Target, the zinc-dependent sulfurtransferase SufU from Bacillus subtilis: MSFNANLDTLYRQVIMDHYKNPRNKGVLNDSIVVDMNNPTCGDRIRLTMKLDGDIVEDAKFEGEGCSISMASASMMTQAIKGKDIETALSMSKIFSDMMQGKEYDDSIDLGDIEALQGVSKFPARIKCATLSWKALEKGVAKEEGGN

Starting binder, a 126-residue nanobody: EVQLVESGGGVVQPGGSLRLSCAASGFTLSDDDNYWYRQAAGIERELIASINDDDLTWYVKSVKGRFTISRDNSENTMYLQMNSLRAEDTGLYYCAKPKDPNADLDELLDLDSKYWGQGTLVTVSS

The two are predicted to dock like this:
Amino acid sequence: MSFNANLDTLYRQVIMDHYKNPRNKGVLNDSIVVDMNNPTCGDRIRLTMKLDGDIVEDAKFEGEGCSISMASASMMTQAIKGKDIETALSMSKIFSDMMQGKEYDDSIDLGDIEALQGVSKFPARIKCATLSWKALEKGVAKEEGGN
Amino acid sequence: EVQLVESGGGVVQPGGSLRLSCAASGFTLSDDDNYWYRQAAGIERELIASINDDDLTWYVKSVKGRFTISRDNSENTMYLQMNSLRAEDTGLYYCAKPKDPNADLDELLDLDSKYWGQGTLVTVSS
Repeated sequence: MSFNANLDTLYRQVIMDHYKNPRNKGVLNDSIVVDMNNPTCGDRIRLTMKLDGDIVEDAKFEGEGCSISMASASMMTQAIKGKDIETALSMSKIFSDMMQGKEYDDSIDLGDIEALQGVSKFPARIKCATLSWKALEKGVAKEEGGN
Repeated sequence: EVQLVESGGGVVQPGGSLRLSCAASGFTLSDDDNYWYRQAAGIERELIASINDDDLTWYVKSVKGRFTISRDNSENTMYLQMNSLRAEDTGLYYCAKPKDPNADLDELLDLDSKYWGQGTLVTVSS
């Protein structure tokens, strides 16, 4: 058994914790609503967000999909809550770079999201990991010029 | 019937180059992830490179910058270009793909949940 197998086990455990015990699962009333799906694998997510000025006041998600897509939504909503929009979008960019195996800015603490870096080994699953982040970007774009 | 056949292995000096091929039949390479693994004597198979249907790639740190995975869809063939070869690159090289295109994380990590070729031997020796 190699050290790579042991590291993969640790990352798997964090992913499965978020899958089985999702943070911020639910729907917000009177909120920004974004529906996203991955047509190739059937993952689907509804993201609901409330902004207070430039701050993500609250974010929740519902959906169905693979362990990777659901854990990513749990991790994403946990990470962006209380952050300004600029920081949340920076996290999305850093996550995209991580999924592509690029150097990324490690000055922002990604917390449990770092467990998803191993998904890049399976490039067909990167879309699963990014679905919630694309929902965030779309939701922010809907609020151009508002609140 | 899914088949994967590796070729292009051989003996090469340190610093040299080899290009491995993986000819696929019974499926279309561009429809899913495809992998290169290697196995040194006495060690478990190690994933070293991946490519998906959009040509997005991944490399293990020990080969990144030296190895390039690619494919030719008209030939249904995947390649591994190996440059700046080192003694530690010696091993049996396999191509592989997931058995289930919808595999979740546990199946993706499981070696028994993949189709495998028979391997091609690379020896880096002076």

The site centred on SufU residues Ser120 to Lys127, where Phe122, Pro123 and Ala124 offered a nonpolar surface between the basic Lys121 and Arg125. The nanobody covered this stretch with its three CDR loops and some framework, while CDR3 also reached the target's Cys66 and Ser67 and the helix carrying Arg12 and Ile15. Numbering is sequential along each chain and follows no antibody scheme. All structures and binding outcomes here were computed predictions, with nothing measured at the bench. Each variant was built on the running best, initially the starting binder.

In the Leu56Trp variant, the predicted interaction with SufU was weakened. Leu56, in CDR2, had rested against the target's Pro123 and Ile126, and tryptophan kept only Ile126. A few contacts appeared elsewhere, but binder Asp104 lost its hydrogen bonds to target Ser67. The large indole may have nudged the whole binder out of register, and leucine stayed.

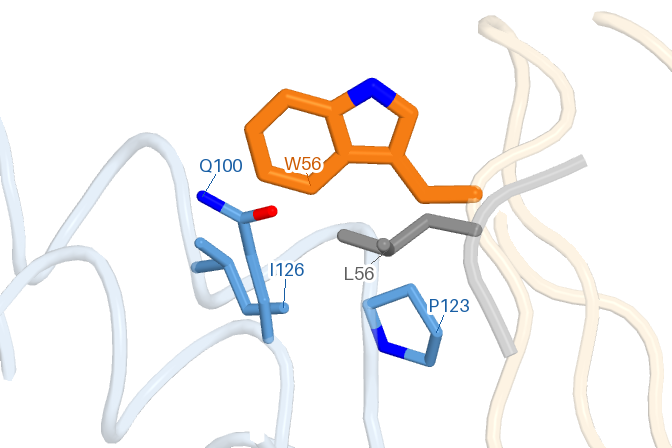
Leu56Trp beside target Gln100, Pro123 and Ile126, with the old side chain gray, the new one orange and the target's residues blue. Only one of the repeated predictions is pictured each time, with dashes for its possible hydrogen bonds; the description keeps to bonds found in a majority of the models.

Ala103Asp with Asp104Ala, both in CDR3, was predicted to come out far behind the running best. The backbone of Ala103 had hydrogen-bonded to target Arg125, while Asp104 had touched target Cys66 and hydrogen-bonded to Ser67. The variant could not be placed reliably on SufU. Shifting the carboxylate by one position plausibly cost the Ser67 bonds, although neither substitution was tried alone.

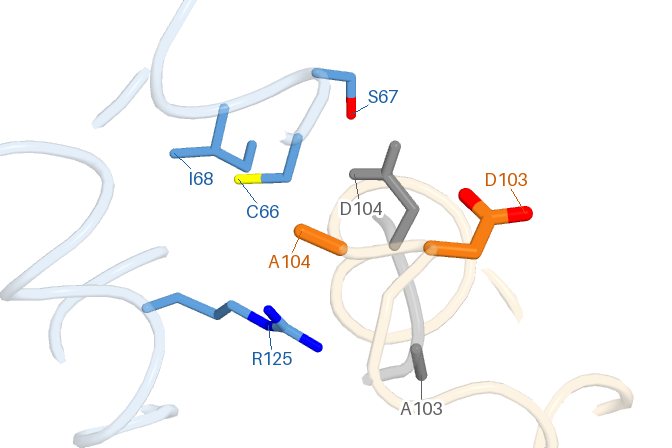
Ala103Asp and Asp104Ala with target Cys66, Ser67, Ile68 and Arg125.

With Leu56Arg and Leu111Pro in place, the target was engaged far worse in the prediction than by the running best. Arginine kept leucine's contacts with target Pro123 and Ile126, and CDR3 position 111 had no lasting contact before or after. The losses lay elsewhere in CDR3, where Asp104 no longer nestled against target Cys66 and Ser67, and Leu105 left target Ile15. That suggested a shifted loop, without showing which substitution was responsible.

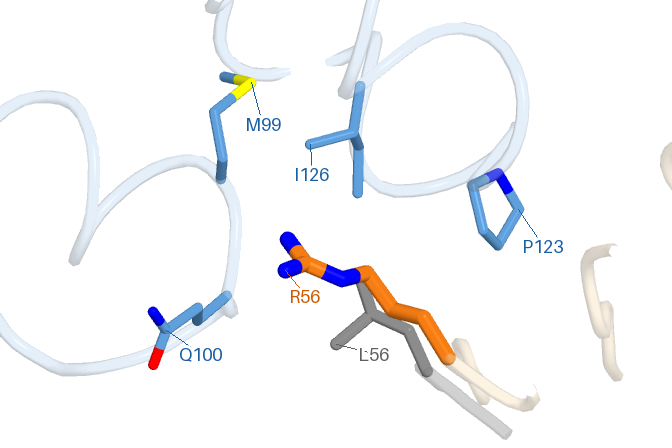
Leu56Arg with target Met99, Gln100, Pro123 and Ile126.

The next change was Asp33Gln with Leu108Gly, and the binder's modelled hold became far looser. Asp33 in CDR1 had lain against target Phe122, Pro123 and Ala124, hydrogen-bonding to the Ala124 backbone. Leu108 in CDR3 had covered target Phe122 and Arg125. No trustworthy arrangement of the complex emerged, perhaps because lengthening one side chain and removing the other disturbed the fit around Phe122 twice over.

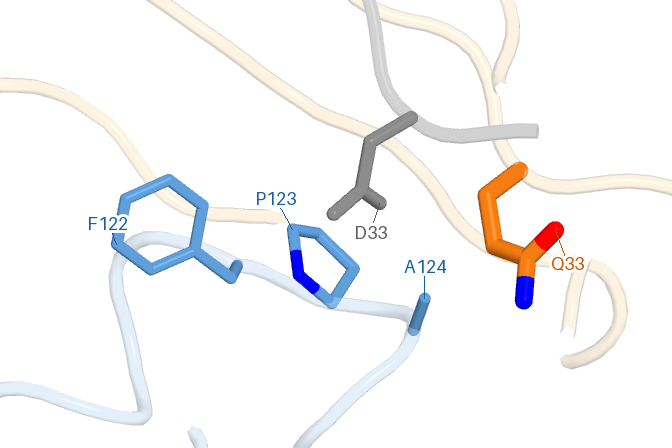
Asp33Gln with target Phe122, Pro123 and Ala124.

Asp55Gly with Leu56Arg amounted to a neutral change in predicted binding. CDR2 position 55 made no consistent contact as either residue. Arg56 kept target Pro123 and Ile126, reached Gln100 and hydrogen-bonded to the Met99 backbone, but binder Asp54 lost its salt bridge to target Lys127. Gains and losses may have cancelled, and the pair was not kept.

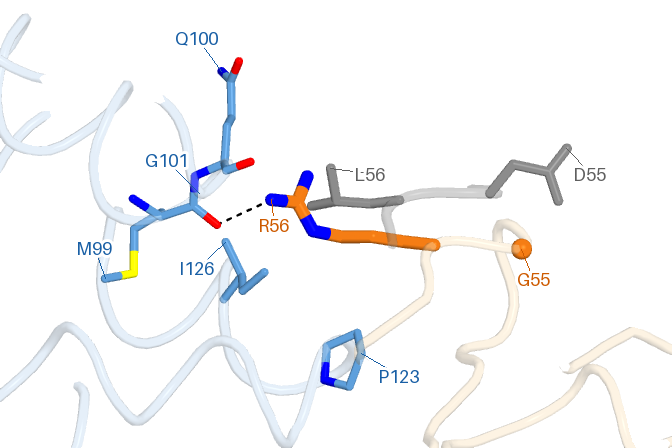
Asp55Gly and Leu56Arg with target Met99, Gln100, Gly101, Pro123 and Ile126.

Relative to the running best, Asn52Phe made the nanobody a far poorer predicted binder. This CDR2 asparagine had sat against target Pro123 and Ala124 and hydrogen-bonded to the Pro123 backbone. With phenylalanine, the binder's placement became uncertain. A likely reading was that the ring was too bulky for a position so close to the target's main chain.

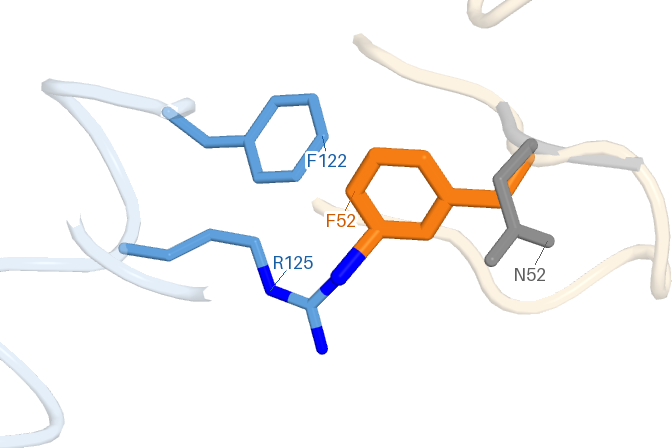
Asn52Phe, with the old binder laid onto the new pose, near target Phe122 and Arg125.

In the Asp54Glu variant, the computed interaction was strengthened. Both acids formed a salt bridge from CDR2 to target Lys127, and no other contact changed. The extra methylene may have given a more comfortable reach, but the contacts themselves did not explain the gain. Glu54 was carried forward in the new running best.

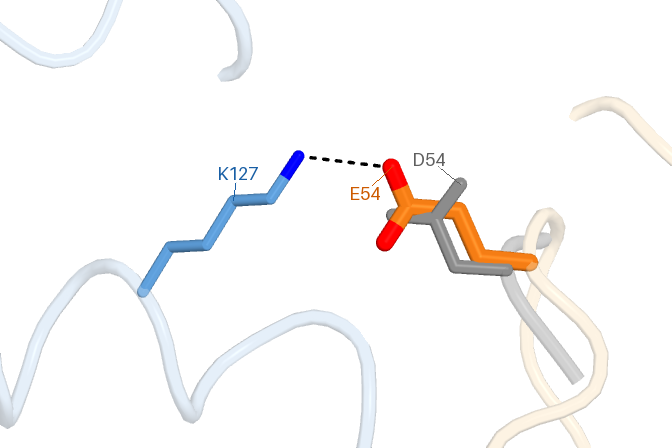
Asp54Glu with target Lys127.

Pro101Ala came out level with the running best in the prediction. This CDR3 residue hydrogen-bonded to target Arg125 through its backbone, which alanine did too. The proline ring was apparently unnecessary for that bond, but with nothing gained, Pro101 stayed.

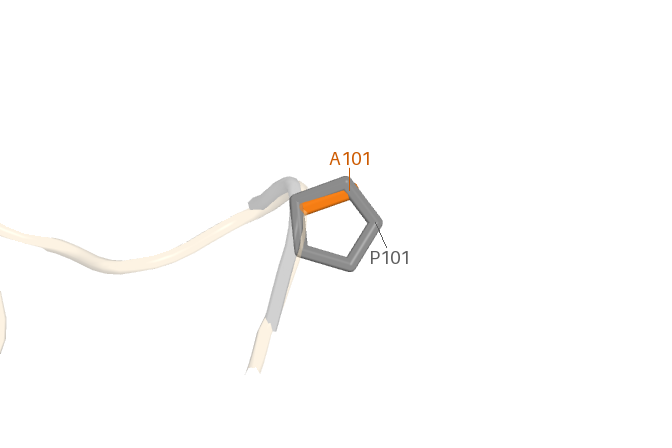
Pro101Ala, with no target residue close enough to be drawn.

With Asp55Gly and Leu111Pro in place, SufU was predicted to be engaged about as well as by the running best, so neither was kept. Neither position touched the target steadily, although binder Leu105 and Leu109 lost contact with target Arg12. Leu111Pro and Leu56Arg had now each been tolerated alongside Asp55Gly, so their poor showing together could not simply be pinned on either one.

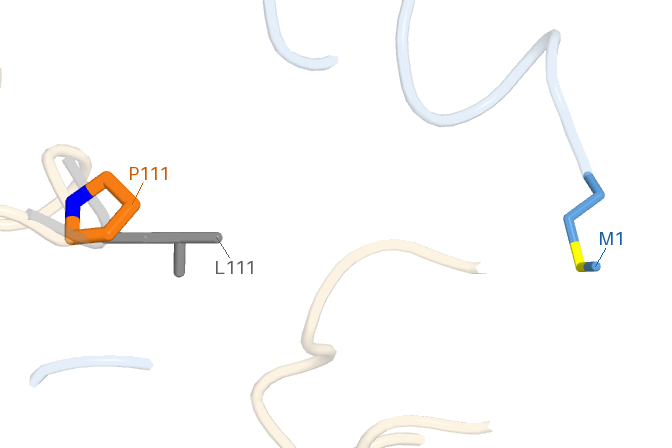
Leu111Pro with target Met1.

Glu54Gln with Pro101Glu left the modelled hold neither tighter nor looser. The neutral glutamine gave up the salt bridge to target Lys127, while Glu101 kept the backbone bond to target Arg125. Either the bridge mattered little or something offset its loss, such as the new hydrogen bond from binder Lys61 to the backbone of target Met1. The running best was unchanged.

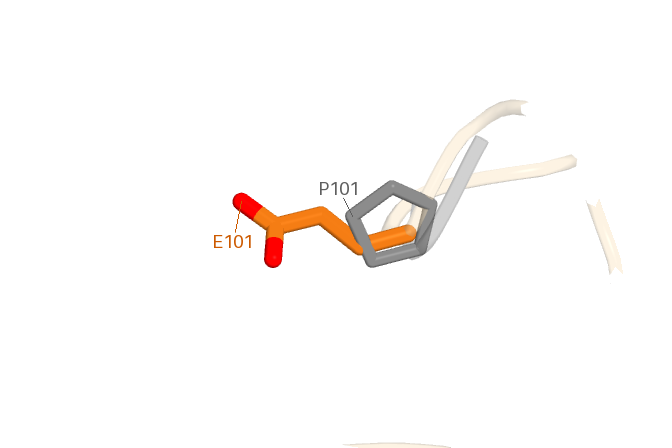
Pro101Glu, with no target residue near enough to be shown.

Leu105Tyr was a predicted improvement. Leucine at this CDR3 position had touched target Arg12 and Ile15. Tyrosine kept both, extended to Ile68, Gly118, Val119 and Phe122, and hydrogen-bonded through its backbone to target Ser67. The ring appeared to fill a largely nonpolar hollow that leucine could not span, outweighing some contacts lost by binder Ala103 and Asp104. Tyr105 joined Glu54 in the running best.

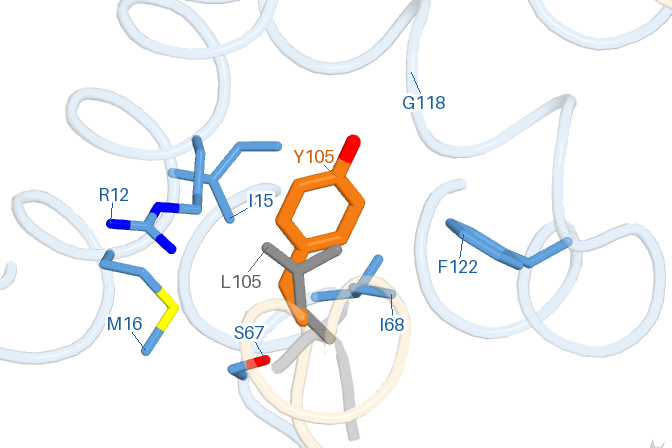
Leu105Tyr with target Arg12, Ile15, Met16, Ser67, Ile68, Gly118 and Phe122.

Against that running best, Asn52Phe with Ala103Glu gave a far poorer predicted binder. Phe52 still lay on target Pro123 and Ala124 but lacked asparagine's hydrogen bond, while Glu103 made a backbone bond to target Arg125, which alanine had only grazed. The salt bridges from binder Asp32 to target Arg125 and from binder Glu54 to target Lys127 both disappeared. Phe52 was the likelier cause, given its earlier result alone.

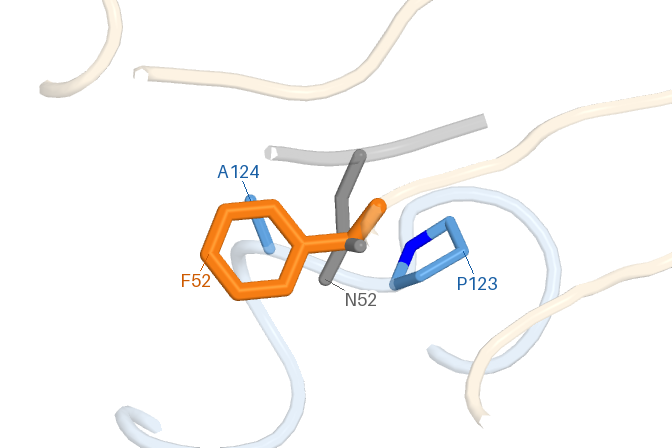
Asn52Phe with target Pro123 and Ala124.

In the Leu56Phe variant, the predicted interaction was preserved. Leucine had by now been resting only on target Pro123, and phenylalanine merely brushed it, while binder Asp104 gained contact with target Ser67. The position seemed fairly tolerant, though not of something as large as tryptophan. Leucine was retained.

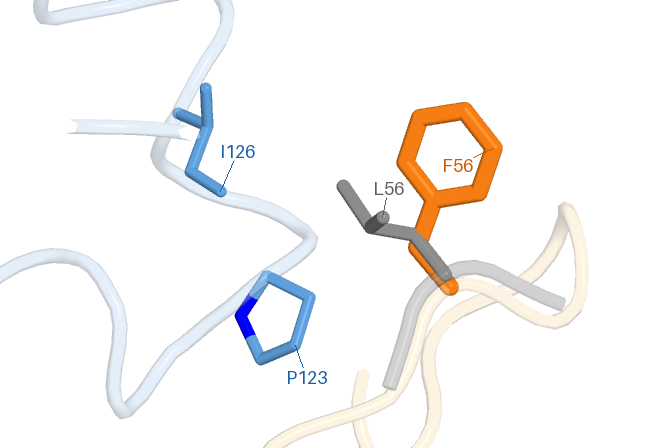
Leu56Phe with target Pro123 and Ile126.

Asp100Ser fell behind the running best in computed binding. Both residues at this CDR3 position made only glancing contact with target Arg125. Although binder Ala103 regained its bond to that arginine, in CDR1 Asp32 lost its salt bridge to it and Asp33 drew away from target Phe122 and Pro123. Asp100 may have helped indirectly, by organising the loops or adding negative charge near the arginine, and it stayed.

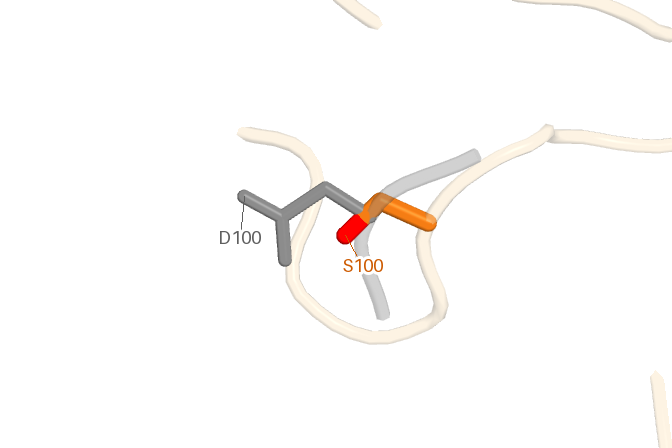
Asp100Ser, with no target residue within drawing distance.

With Asn52Ser and Asp106Leu in place, the target was engaged slightly better in the prediction. Ser52 stayed against target Pro123 and Ala124 without the hydrogen bond, suggesting that size had been phenylalanine's main problem. In CDR3, Asp106 had formed a salt bridge with target Arg12 and touched Met16, whereas leucine lay along Arg12, Ile15 and Met16, a reasonable match for that partly nonpolar helix face. Binder Asp33 also gained a salt bridge to target Arg125, while Tyr105 lost its contacts with target Arg12 and Ser67. Both substitutions were carried forward, and the small gain could not be assigned to either.

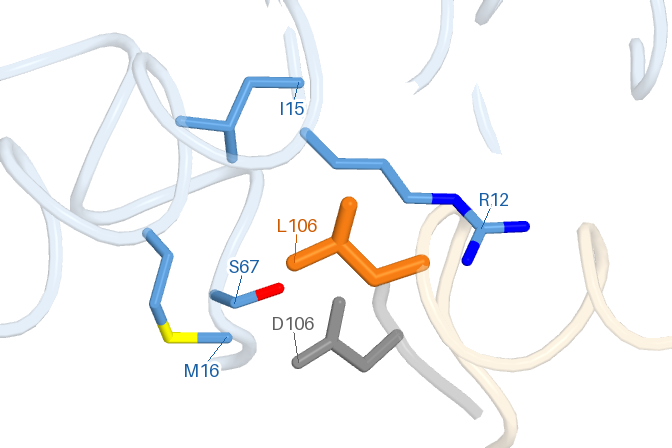
Asp106Leu with target Arg12, Ile15, Met16 and Ser67.

The change to the next variant was Asp33Leu, and the modelled hold became looser. Leucine preserved the contacts with target Phe122 and Ala124, but could make neither the hydrogen bond to the Ala124 backbone nor the salt bridge to Arg125. New hydrogen bonds from binder Tyr105 to the backbone of target Gly118 and Val119 evidently did not compensate. Since leucine roughly matches aspartate in shape, the result pointed to the carboxylate.

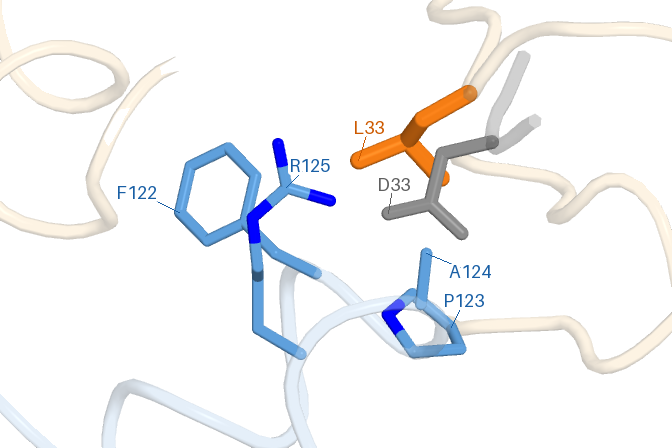
Asp33Leu with target Phe122, Pro123, Ala124 and Arg125.

Asp33Val was a large predicted setback. Valine lost the same polar interactions, left target Phe122 and scarcely reached Ala124. Binder Ser50 and Ser52 also slipped off target Pro123 and Ala124 respectively, despite new contacts from binder Trp58 and Lys61. Being shorter and branched next to the backbone, valine probably could not supply even the packing that leucine had kept.

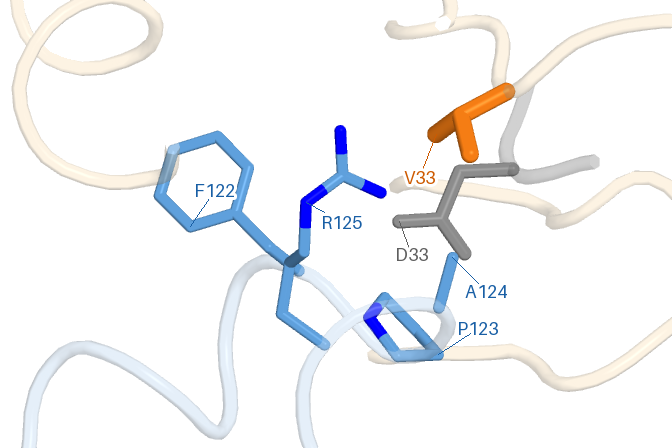
Asp33Val with target Phe122, Pro123, Ala124 and Arg125.

Compared with the running best, Ser50Lys made a far poorer binder in the prediction. Ser50 in CDR2 had hydrogen-bonded to the backbone of target Lys121 and tucked against Pro123. The lysine variant found no convincing position on SufU. A long cationic side chain probably lacked room there, and may also have been repelled by this basic stretch of the target.

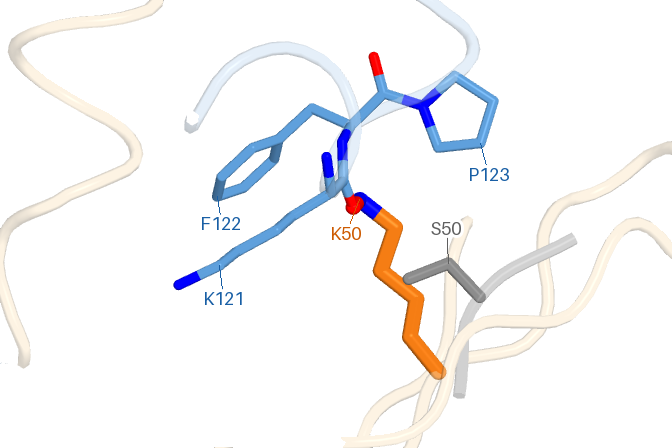
Ser50Lys with target Lys121, Phe122 and Pro123.

In the variant combining Asp33Val and Tyr35Lys, the predicted interaction was greatly weakened. Both original CDR1 residues had pressed against target Phe122, with Asp33 also bonding to target Ala124 and Arg125, and without them the complex had no dependable geometry. Trading an aromatic ring for a charge beside Phe122 looked unfavorable, but Asp33Val alone had already been very damaging, so the share due to Tyr35Lys was unknown.

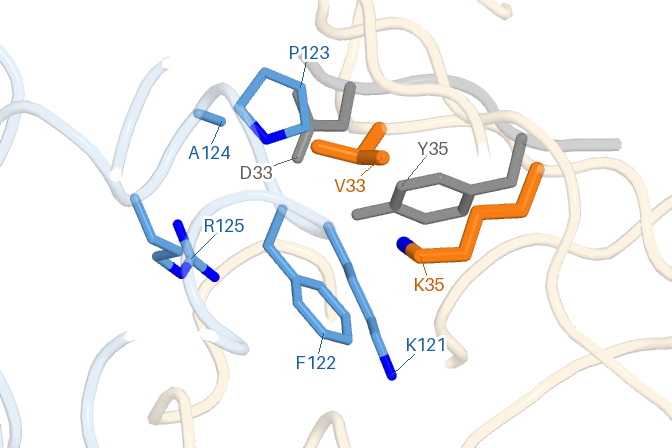
Asp33Val and Tyr35Lys with target Lys121, Phe122, Pro123, Ala124 and Arg125.

The best design overall carried Asn52Ser, Asp54Glu, Leu105Tyr and Asp106Leu. It was predicted to bind far better than the start, with a confidently modelled interface.

Final sequence: EVQLVESGGGVVQPGGSLRLSCAASGFTLSDDDNYWYRQAAGIERELIASISDEDLTWYVKSVKGRFTISRDNSENTMYLQMNSLRAEDTGLYYCAKPKDPNADYLELLDLDSKYWGQGTLVTVSS

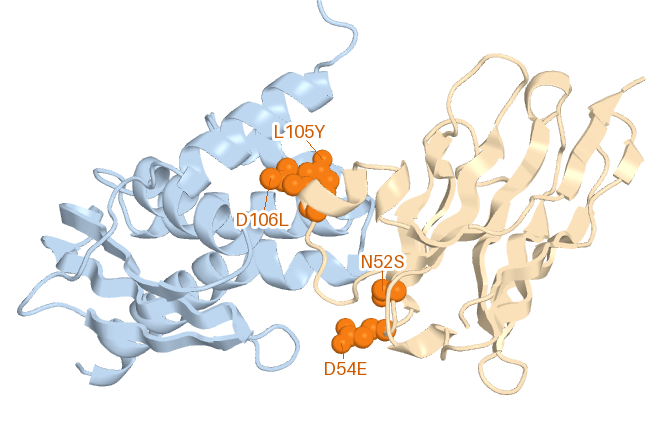
The whole final complex, with SufU pale blue, the nanobody pale orange and the side chains that differ from the start as orange spheres.

The predictions favored a binder that fitted closely around the target's Lys121 to Arg125. On the binder, that meant aspartate at 33, which met both the backbone of target Ala124 and the charge of Arg125, and small polar residues at 50 and 52. Binder Tyr35, Leu47 and Leu108 surrounded target Phe122, and binder Trp58 covered target Ser120 and Lys121, though none of these was varied alone. Target Arg125 was further held by binder Asp32 and the CDR3 backbone, and aspartate was preferred to serine at nearby binder position 100.

Further along CDR3, the predictions favored tyrosine at 105, reaching between target Ile15, Ile68 and Phe122, with binder Asp104 bonded to target Ser67. Leucine at binder position 106 had more modest support, and only together with Ser52. Glutamate outranked aspartate at 54, although its salt bridge was absent from the final interface. Binder positions 55, 56, 101 and 111 accepted some changes without benefit.

The binder substitutions to avoid, by these predictions, were aliphatic residues at 33, lysine at 50, phenylalanine at 52 and tryptophan at 56. The same went for moving the acid from 104 to 103, pairing Gln33 with Gly108, and pairing Arg56 with Pro111.